The target is an ASCH domain-containing protein from Hymenobacter.

Target sequence: MVLGFNEAFIPAIVAGTKIHTIRAGQRWQAGVVAQFCARAQQPDCYEFWGPRPIVRVQAVELTATELRIDGRRLEPAELLALAQADGFAVAAELLAFFADQPLPFHAQLLHWTDHRY

Starting minibinder sequence: NNNDDDEADRRRERIRQQVRQMLTDLRQLIAEKGGAGASDAEVEAVFDQVSRRIGGDPTQQKLLKVLRTQWRTEPEFRAYLQ

Structure prediction before any mutation:
Amino acid sequence: MVLGFNEAFIPAIVAGTKIHTIRAGQRWQAGVVAQFCARAQQPDCYEFWGPRPIVRVQAVELTATELRIDGRRLEPAELLALAQADGFAVAAELLAFFADQPLPFHAQLLHWTDHRY
Amino acid sequence: NNNDDDEADRRRERIRQQVRQMLTDLRQLIAEKGGAGASDAEVEAVFDQVSRRIGGDPTQQKLLKVLRTQWRTEPEFRAYLQ
Repeated sequence: MVLGFNEAFIPAIVAGTKIHTIRAGQRWQAGVVAQFCARAQQPDCYEFWGPRPIVRVQAVELTATELRIDGRRLEPAELLALAQADGFAVAAELLAFFADQPLPFHAQLLHWTDHRY
Repeated sequence: NNNDDDEADRRRERIRQQVRQMLTDLRQLIAEKGGAGASDAEVEAVFDQVSRRIGGDPTQQKLLKVLRTQWRTEPEFRAYLQ
């Protein structure tokens, strides 16, 4: 199953500093093998990393001011840690990144490591 | 579906670039006002200045509004900008 990424995230993914991603909807399940691709749905689409399973999926609900994981509101320090592990510099960057979505925004946090919140 | 993923990827790249540019502009303009020494009124004026640069783009105004709200309420983001 194709998991597309902006090329700007590739170094962080390969280095292991970006360890999960947030995707709209409920299309993913634990155990699904993800193909890590750049330029998805384009003629020059390419795999930049070997395929690997999504080992955990957690429910995300995002509002203008908070993020909930599996129904639990994350405290500011946890939200910062999640944002940085998702490839953002600060929590505000993550929140702004999704600000153009209809709120509340429902998504999945896809893990390819054993990390969890 | 694959079309939704492709549109979401292009949207994510555009939004990512816009948020990064806003953060860069905010930090630079706040630094010119004194950084950590800038008053809340001076920082609010910086947000107004960036809002004017964006103009009538409703998406960019939404992104900026989230950043402004976070600056007002979150000490760690205040420190990041200042």

Every structure and binding outcome here is computed, and none has been measured.

## Variant 1: V66W/Q70G

Taken as a pair, V66W/Q70G is predicted to strongly disfavor binding compared with the starting design. That design stays our template, meaning the best so far, on which each variant is built.

On the binder's third helix, Val66 rests against target Leu95, Ala96 and Ala99, and Gln70 against target Ala92 and Leu95. The variant has no reliable bound structure, so we can only infer the cause. Tryptophan may be too large, while glycine removes a side chain and tends to loosen a helix.

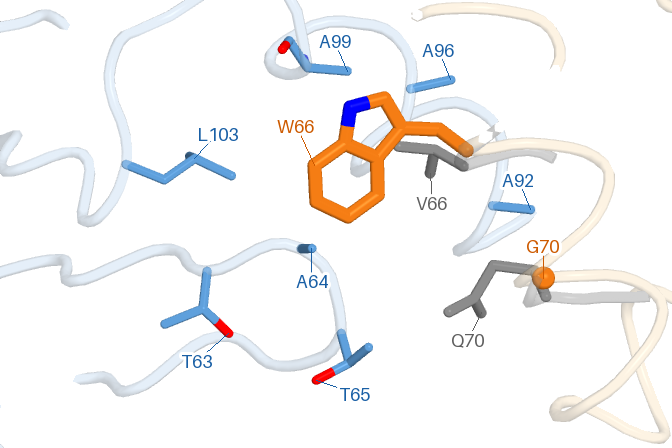
V66W/Q70G is laid onto the template's pose, with old side chains in gray, new ones in orange, and target residues, including Ala92, Ala96 and Ala99, in blue. In every panel, a dashed line is a polar contact in that particular model; some don't hold up in repeat predictions, and the text doesn't count them.

## Variant 2: I15H

The I15H variant's predicted affinity for the target falls sharply. In the binder's first helix, Ile15 lies against target Phe97 and Asp100. Histidine keeps the Phe97 contact and even hydrogen-bonds to that residue's backbone, but it loses Asp100, and the binder shifts. A polar ring seems a poor replacement for isoleucine's hydrocarbon, even with a hydrogen bond added.

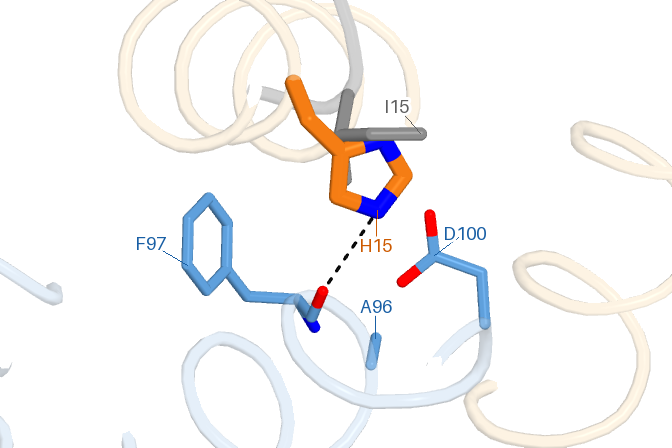
I15H is shown with target Ala96, Phe97 and Asp100.

## Variant 3: R20K/L23R

In silico, the R20K/L23R variant's affinity drops far below the template's. Both binder positions originally meet target Glu93, Arg20 through a salt bridge and Leu23 through packing. You might expect two positive side chains to suit a glutamate, yet the variant cannot be placed with confidence. Lysine may lack the reach, or arginine may fit badly in leucine's place.

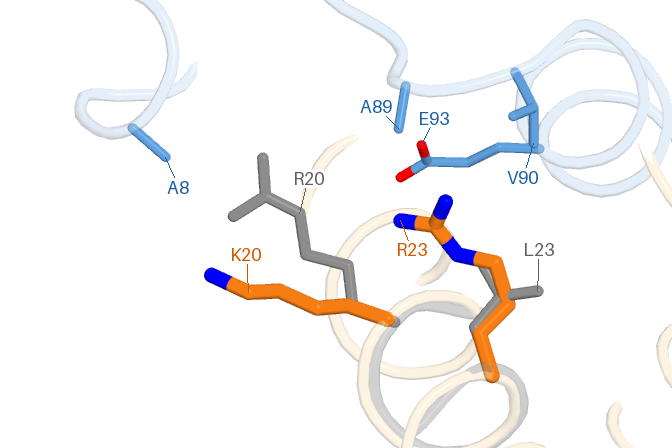
R20K/L23R is laid onto the template's pose near target Ala89, Val90 and Glu93.

## Variant 4: D6S/F77Y

With D6S/F77Y in place, the binder is predicted to underperform the template by a wide margin. Binder Asp6, in the N-terminal loop, touches target Gln41, while binder Phe77, in the fourth helix, covers target Val90 and Ala92. No convincing complex emerges for the variant. Burying a hydroxyl on that nonpolar patch could be costly, though the serine may share the blame.

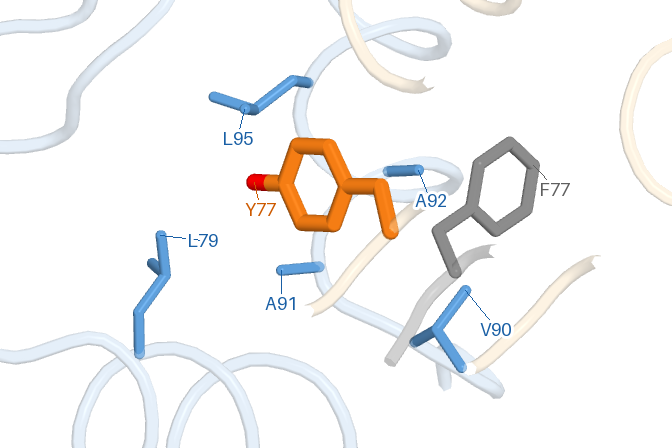
F77Y is shown with target Val90, Ala92 and Leu95.

## Variant 5: V66K

What V66K produces is much weaker predicted binding. This time binder Val66 changes alone, and that is enough to leave the binding arrangement uncertain. Its target neighbors, Leu95, Ala96 and Ala99, offer nothing to compensate a charge. Together with the tryptophan variant, this suggests a site suited to a compact, nonpolar side chain.

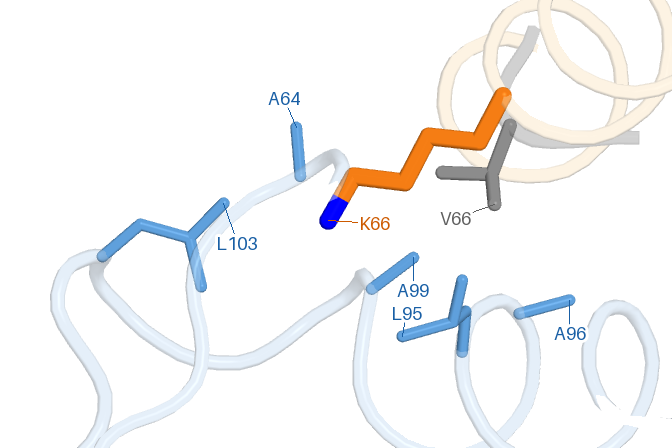
V66K is laid onto the template's pose beside target Leu95, Ala96 and Ala99.

## Variant 6: N2Q/Q70L

The N2Q/Q70L variant, set against the template, is predicted to be a far weaker binder. Binder Asn2 originally hydrogen-bonds to target Gln41, and binder Gln70 leans on target Ala92 and Leu95. Leucine sounds like a reasonable partner for those last two, but we get no trustworthy structure, and the contacts leave the loss unexplained.

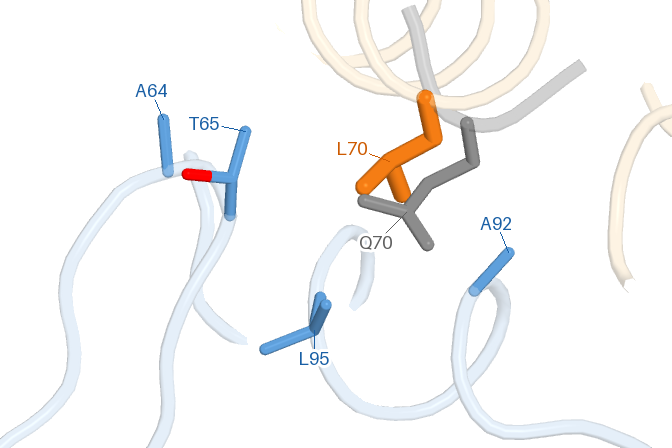
Q70L is shown with target Ala64, Thr65, Ala92 and Leu95.

## Variant 7: L23F/F77G

Taken together, L23F/F77G appears to heavily disfavor modelled binding. At binder position 23, phenylalanine keeps leucine's contact with target Glu93 and extends to Val90 and Ala92. That is the patch binder Phe77 covers in the template, and glycine lets go of it. The new ring apparently cannot stand in for the old one, and glycine may also weaken the fourth helix.

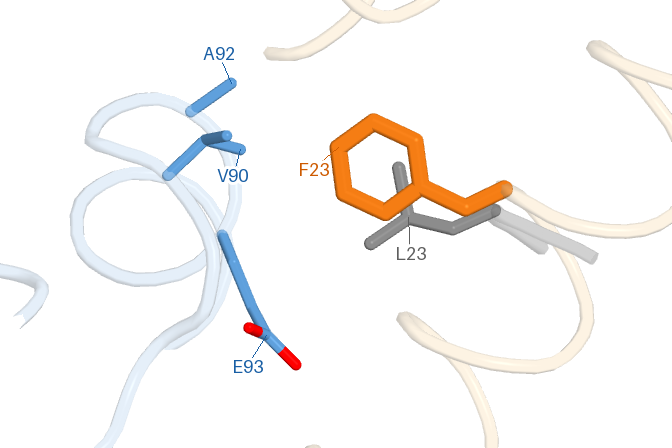
L23F is shown with target Val90, Ala92 and Glu93.

## Variant 8: D5Y/T59K

The D5Y/T59K variant's computed affinity decreases steeply. Binder Asp5 forms a salt bridge with target Arg27, which tyrosine gives up to lie against target Gln41. Binder Thr59 grazes target Asp100, but lysine finds no lasting partner there despite its complementary charge. The binder also moves, and the lost salt bridge is one plausible contributor.

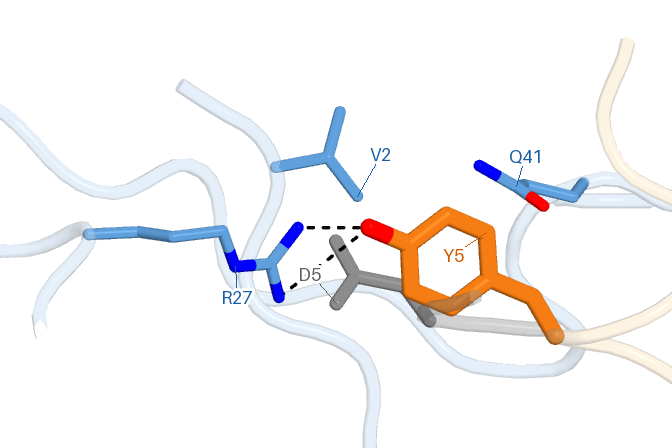
D5Y is shown with target Val2, Arg27 and Gln41.

## Variant 9: E74F

In silico, the E74F variant's affinity declines greatly relative to the template. Glu74 sits in a binder loop and only brushes target Pro76, yet with phenylalanine there is no dependable picture of the complex. So faint a contact does not explain so large an effect.

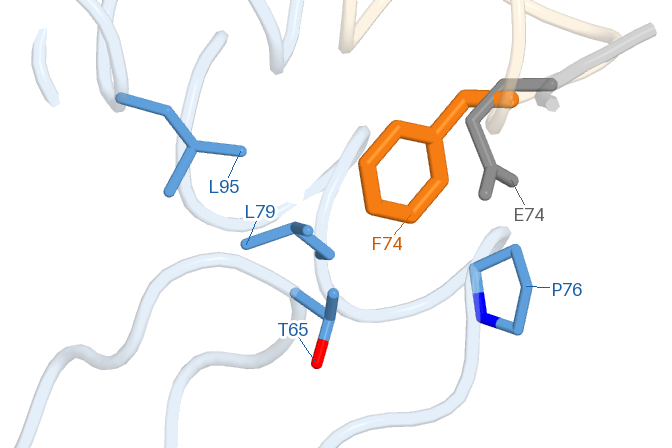
E74F is shown with target Thr65, Pro76, Leu79 and Leu95.

## Variant 10: V19A

With V19A in place, the binder is expected to fall far short of the template. In the binder's first helix, Val19 fits against target Glu93 and Ala96, whereas alanine hardly reaches Glu93. Binder Ile15 also loses target Asp100. New contacts appear elsewhere, including a salt bridge from binder Asp9 to target Arg23, but they do not seem to repay the packing that valine supplies.

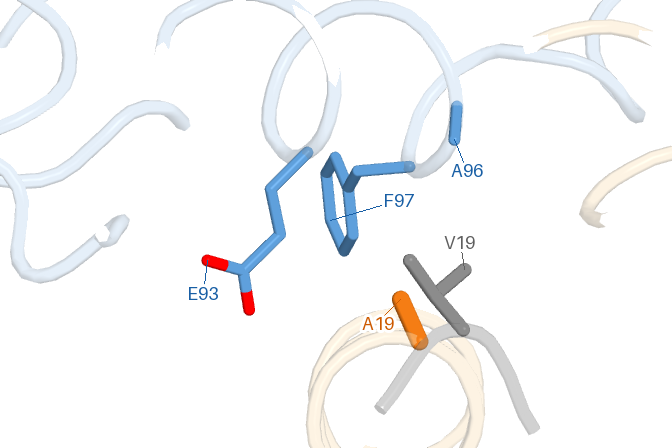
V19A is shown with target Glu93, Ala96 and Phe97.

## Variant 11: N2T/Y80L

What N2T/Y80L gives us is weaker predicted binding. At binder position 2, threonine still hydrogen-bonds to target Gln41, now through its own backbone. In the binder's fourth helix, Tyr80 sits on target Val90, which leucine only skims. That thinner packing is a likely cause, although the two substitutions are not separated.

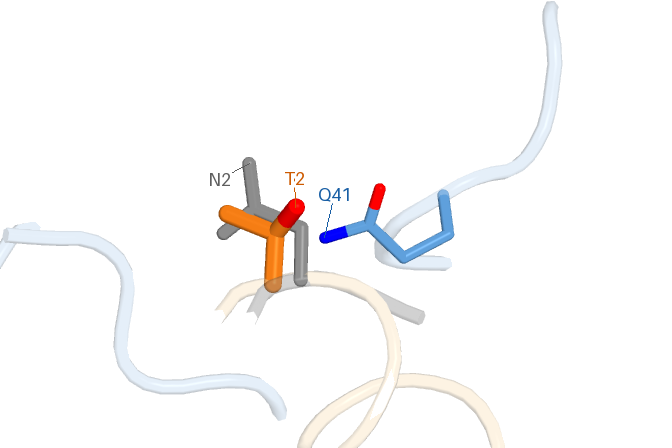
N2T is shown with target Gln41.

## Variant 12: T59R/Y80W

The T59R/Y80W variant, set against the template, is a weaker binder in the prediction. Binder Arg59 turns threonine's light touch on target Asp100 into a salt bridge, and binder Trp80 covers target Ala89 as well as Val90. These gains do not account for the outcome, a reminder that added contacts need not make a better design.

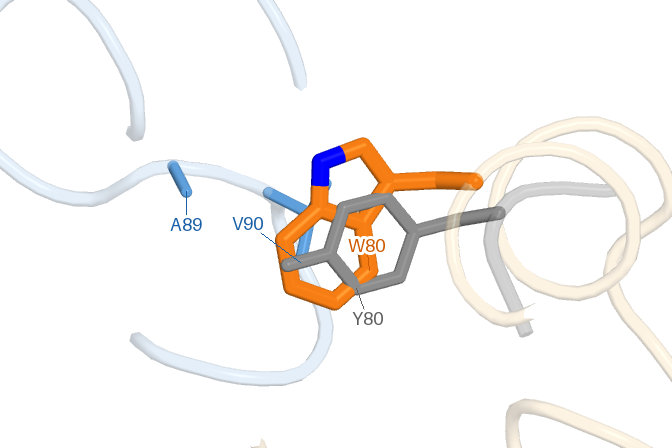
Y80W is shown with target Ala89 and Val90.

## Variant 13: E13I/I15L

As a pair, E13I/I15L is predicted to disfavor binding. In the binder's first helix, Glu13 hydrogen-bonds to target Asn6, and isoleucine keeps only the packing. At binder position 15, leucine holds target Phe97 but loses Asp100, as histidine does. Either loss could matter, and the starting design remains our template.

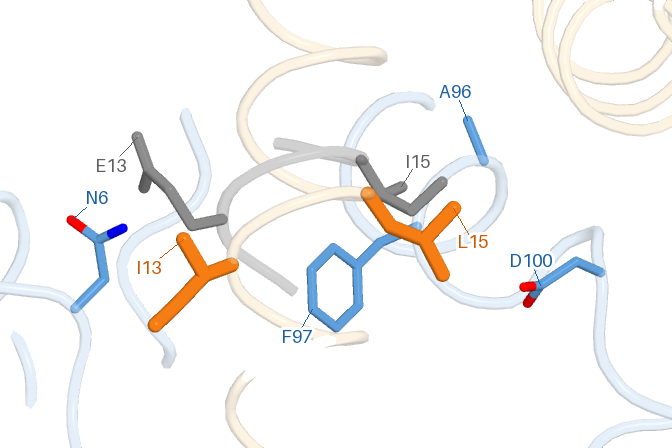
E13I/I15L is shown with target Asn6, Ala96, Phe97 and Asp100.

## Variant 14: D9N

The D9N variant's predicted affinity for the target increases, and it becomes the template. Asp9, in the binder's N-terminal loop, only grazes target Phe5, Asn6 and Ala40, and asparagine makes no persistent contact at all.

Look instead at binder Arg12. It no longer sits close to the like-charged target Arg23, and it gains a salt bridge to target Asp100 and a hydrogen bond to the backbone of target Phe97. Removing a nearby negative charge may free this arginine to find better partners. Binder Leu63 also picks up target Ala99.

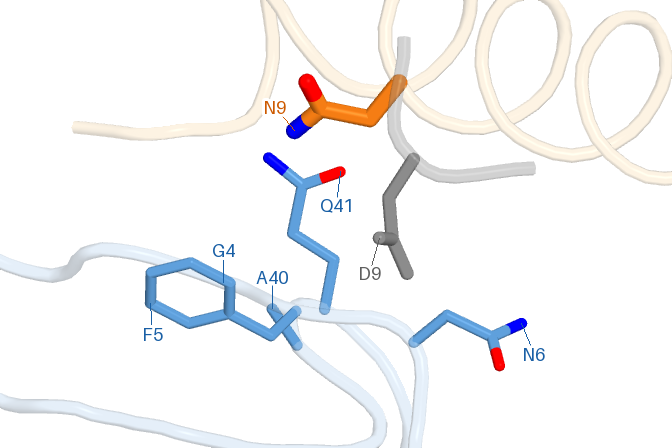
D9N is shown with target Phe5, Asn6 and Ala40.

## Variant 15: I15V/Y80E

In silico, the I15V/Y80E variant's affinity sinks far below that of the new template. Binder Val15 keeps target Phe97 but loses Asp100, and binder Glu80 scarcely meets the target's Ala89 and Val90 patch that tyrosine covers. The binder shifts, its Arg12 loses both new polar interactions, and its Leu23 leaves target Glu93. Shortening one side chain and putting a charge beside a nonpolar patch may both contribute.

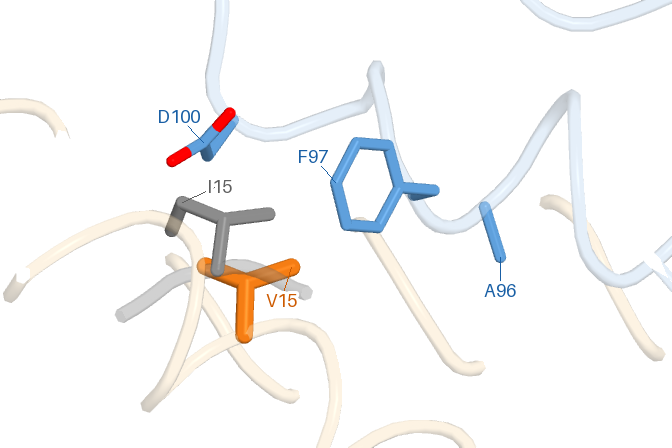
I15V is shown with target Ala96, Phe97 and Asp100.

## Variant 16: R10P/L63A

With R10P/L63A in place, the binder is predicted to outperform the template, and both substitutions carry forward. Binder Arg10 has no stable target contact, and proline just brushes target Gln42. In the binder's third helix, Leu63 meets target Ala99, while the smaller alanine meets Ala96.

The binder settles differently. Its Ile15 loses target Asp100, but its Glu7 now forms a salt bridge with target Lys18, lies against Phe9 and bonds backbone to backbone with Asn6. Proline at the start of the first helix may steer the preceding loop, or alanine may allow a closer approach. We cannot credit either alone.

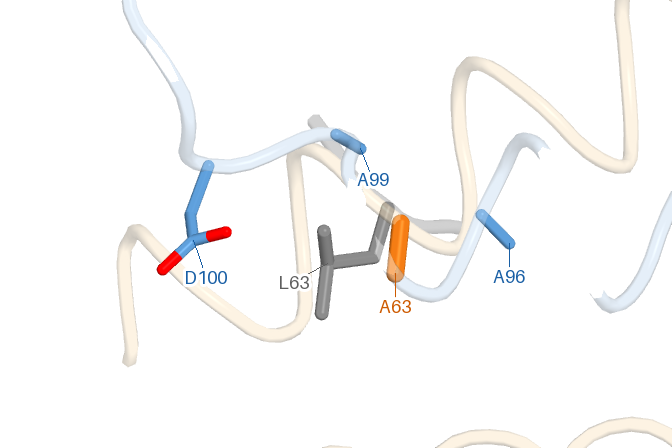
L63A is shown with target Ala96, Ala99 and Asp100.

## Variant 17: E13D

What E13D produces is essentially unaltered predicted binding, so the template stays. Aspartate at binder position 13 keeps both the packing and the hydrogen bond that glutamate makes with target Asn6. This contact seems to tolerate a shorter side chain.

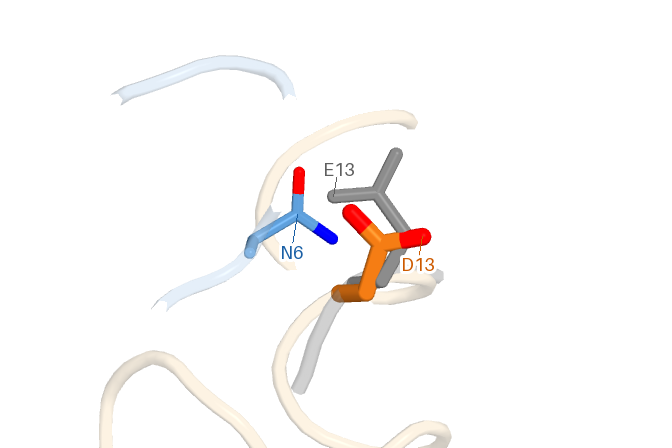
E13D is shown with target Asn6.

## Variant 18: E13I/R16T

The E13I/R16T variant, set against the template, is predicted to be a stronger binder, and we keep both substitutions. Binder Ile13 touches target Asn6 without glutamate's hydrogen bond. Binder Arg16 spans target Phe9 and Phe97, while threonine retains only Phe97.

The contacts alone do not explain the gain, though a small, uncharged side chain may suit those aromatic rings better. Recall that E13I fares worse when paired with I15L. That hints at a role for R16T, but the templates differ and neither substitution is tested alone.

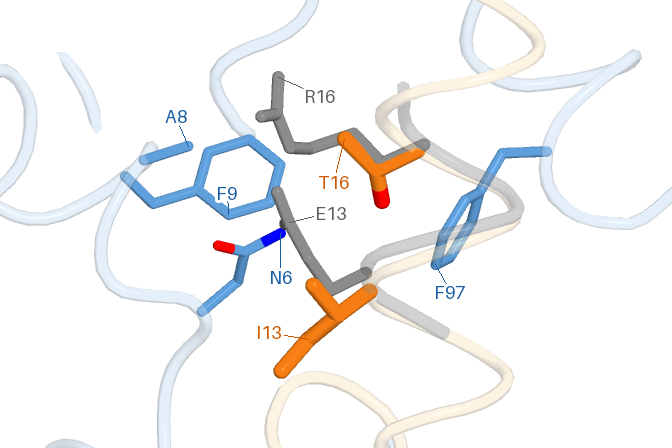
E13I/R16T is shown with target Asn6, Ala8, Phe9 and Phe97.

## The final design and what the target wants

The best design overall carries D9N/R10P/E13I/R16T/L63A. It is predicted to bind far better than the starting design, and its interface is modelled with confidence.

Final sequence: NNNDDDEANPRRIRITQQVRQMLTDLRQLIAEKGGAGASDAEVEAVFDQVSRRIGGDPTQQKALKVLRTQWRTEPEFRAYLQ

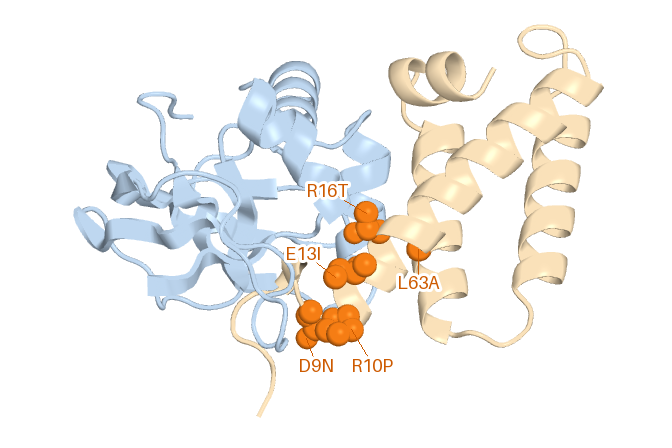
The whole final complex is shown with the target in pale blue, the binder in pale orange, and the side chains that differ from the start as orange spheres.

The predictions favor a close, largely nonpolar fit along the target helix around Ala92 to Phe97. On the binder, that means isoleucine at 15 and valines at 19 and 66, each supported by a single substitution. Paired substitutions suggest keeping binder Leu23 and Gln70, along with the rings of Phe77 and Tyr80 over target Val90. Small side chains are accommodated at binder positions 16 and 63, and position 13 accepts either an acid or, in the final context, isoleucine.

Around that core, the predictions favor matched charges. Binder Arg11 and Arg12 pair with target Asp100, and binder Arg20 with target Glu93. In the binder's N-terminal loop, Asp5 and Glu7 meet target Arg23, and Glu7 also reaches target Lys18, with a neutral residue at binder position 9 and proline at 10 leading into the helix.

The designs predicted to fare poorly show what to avoid: charge or excess bulk against the nonpolar patches, glycine in the contacting helices, a trimmed side chain at binder position 19, and phenylalanine in place of binder Glu74.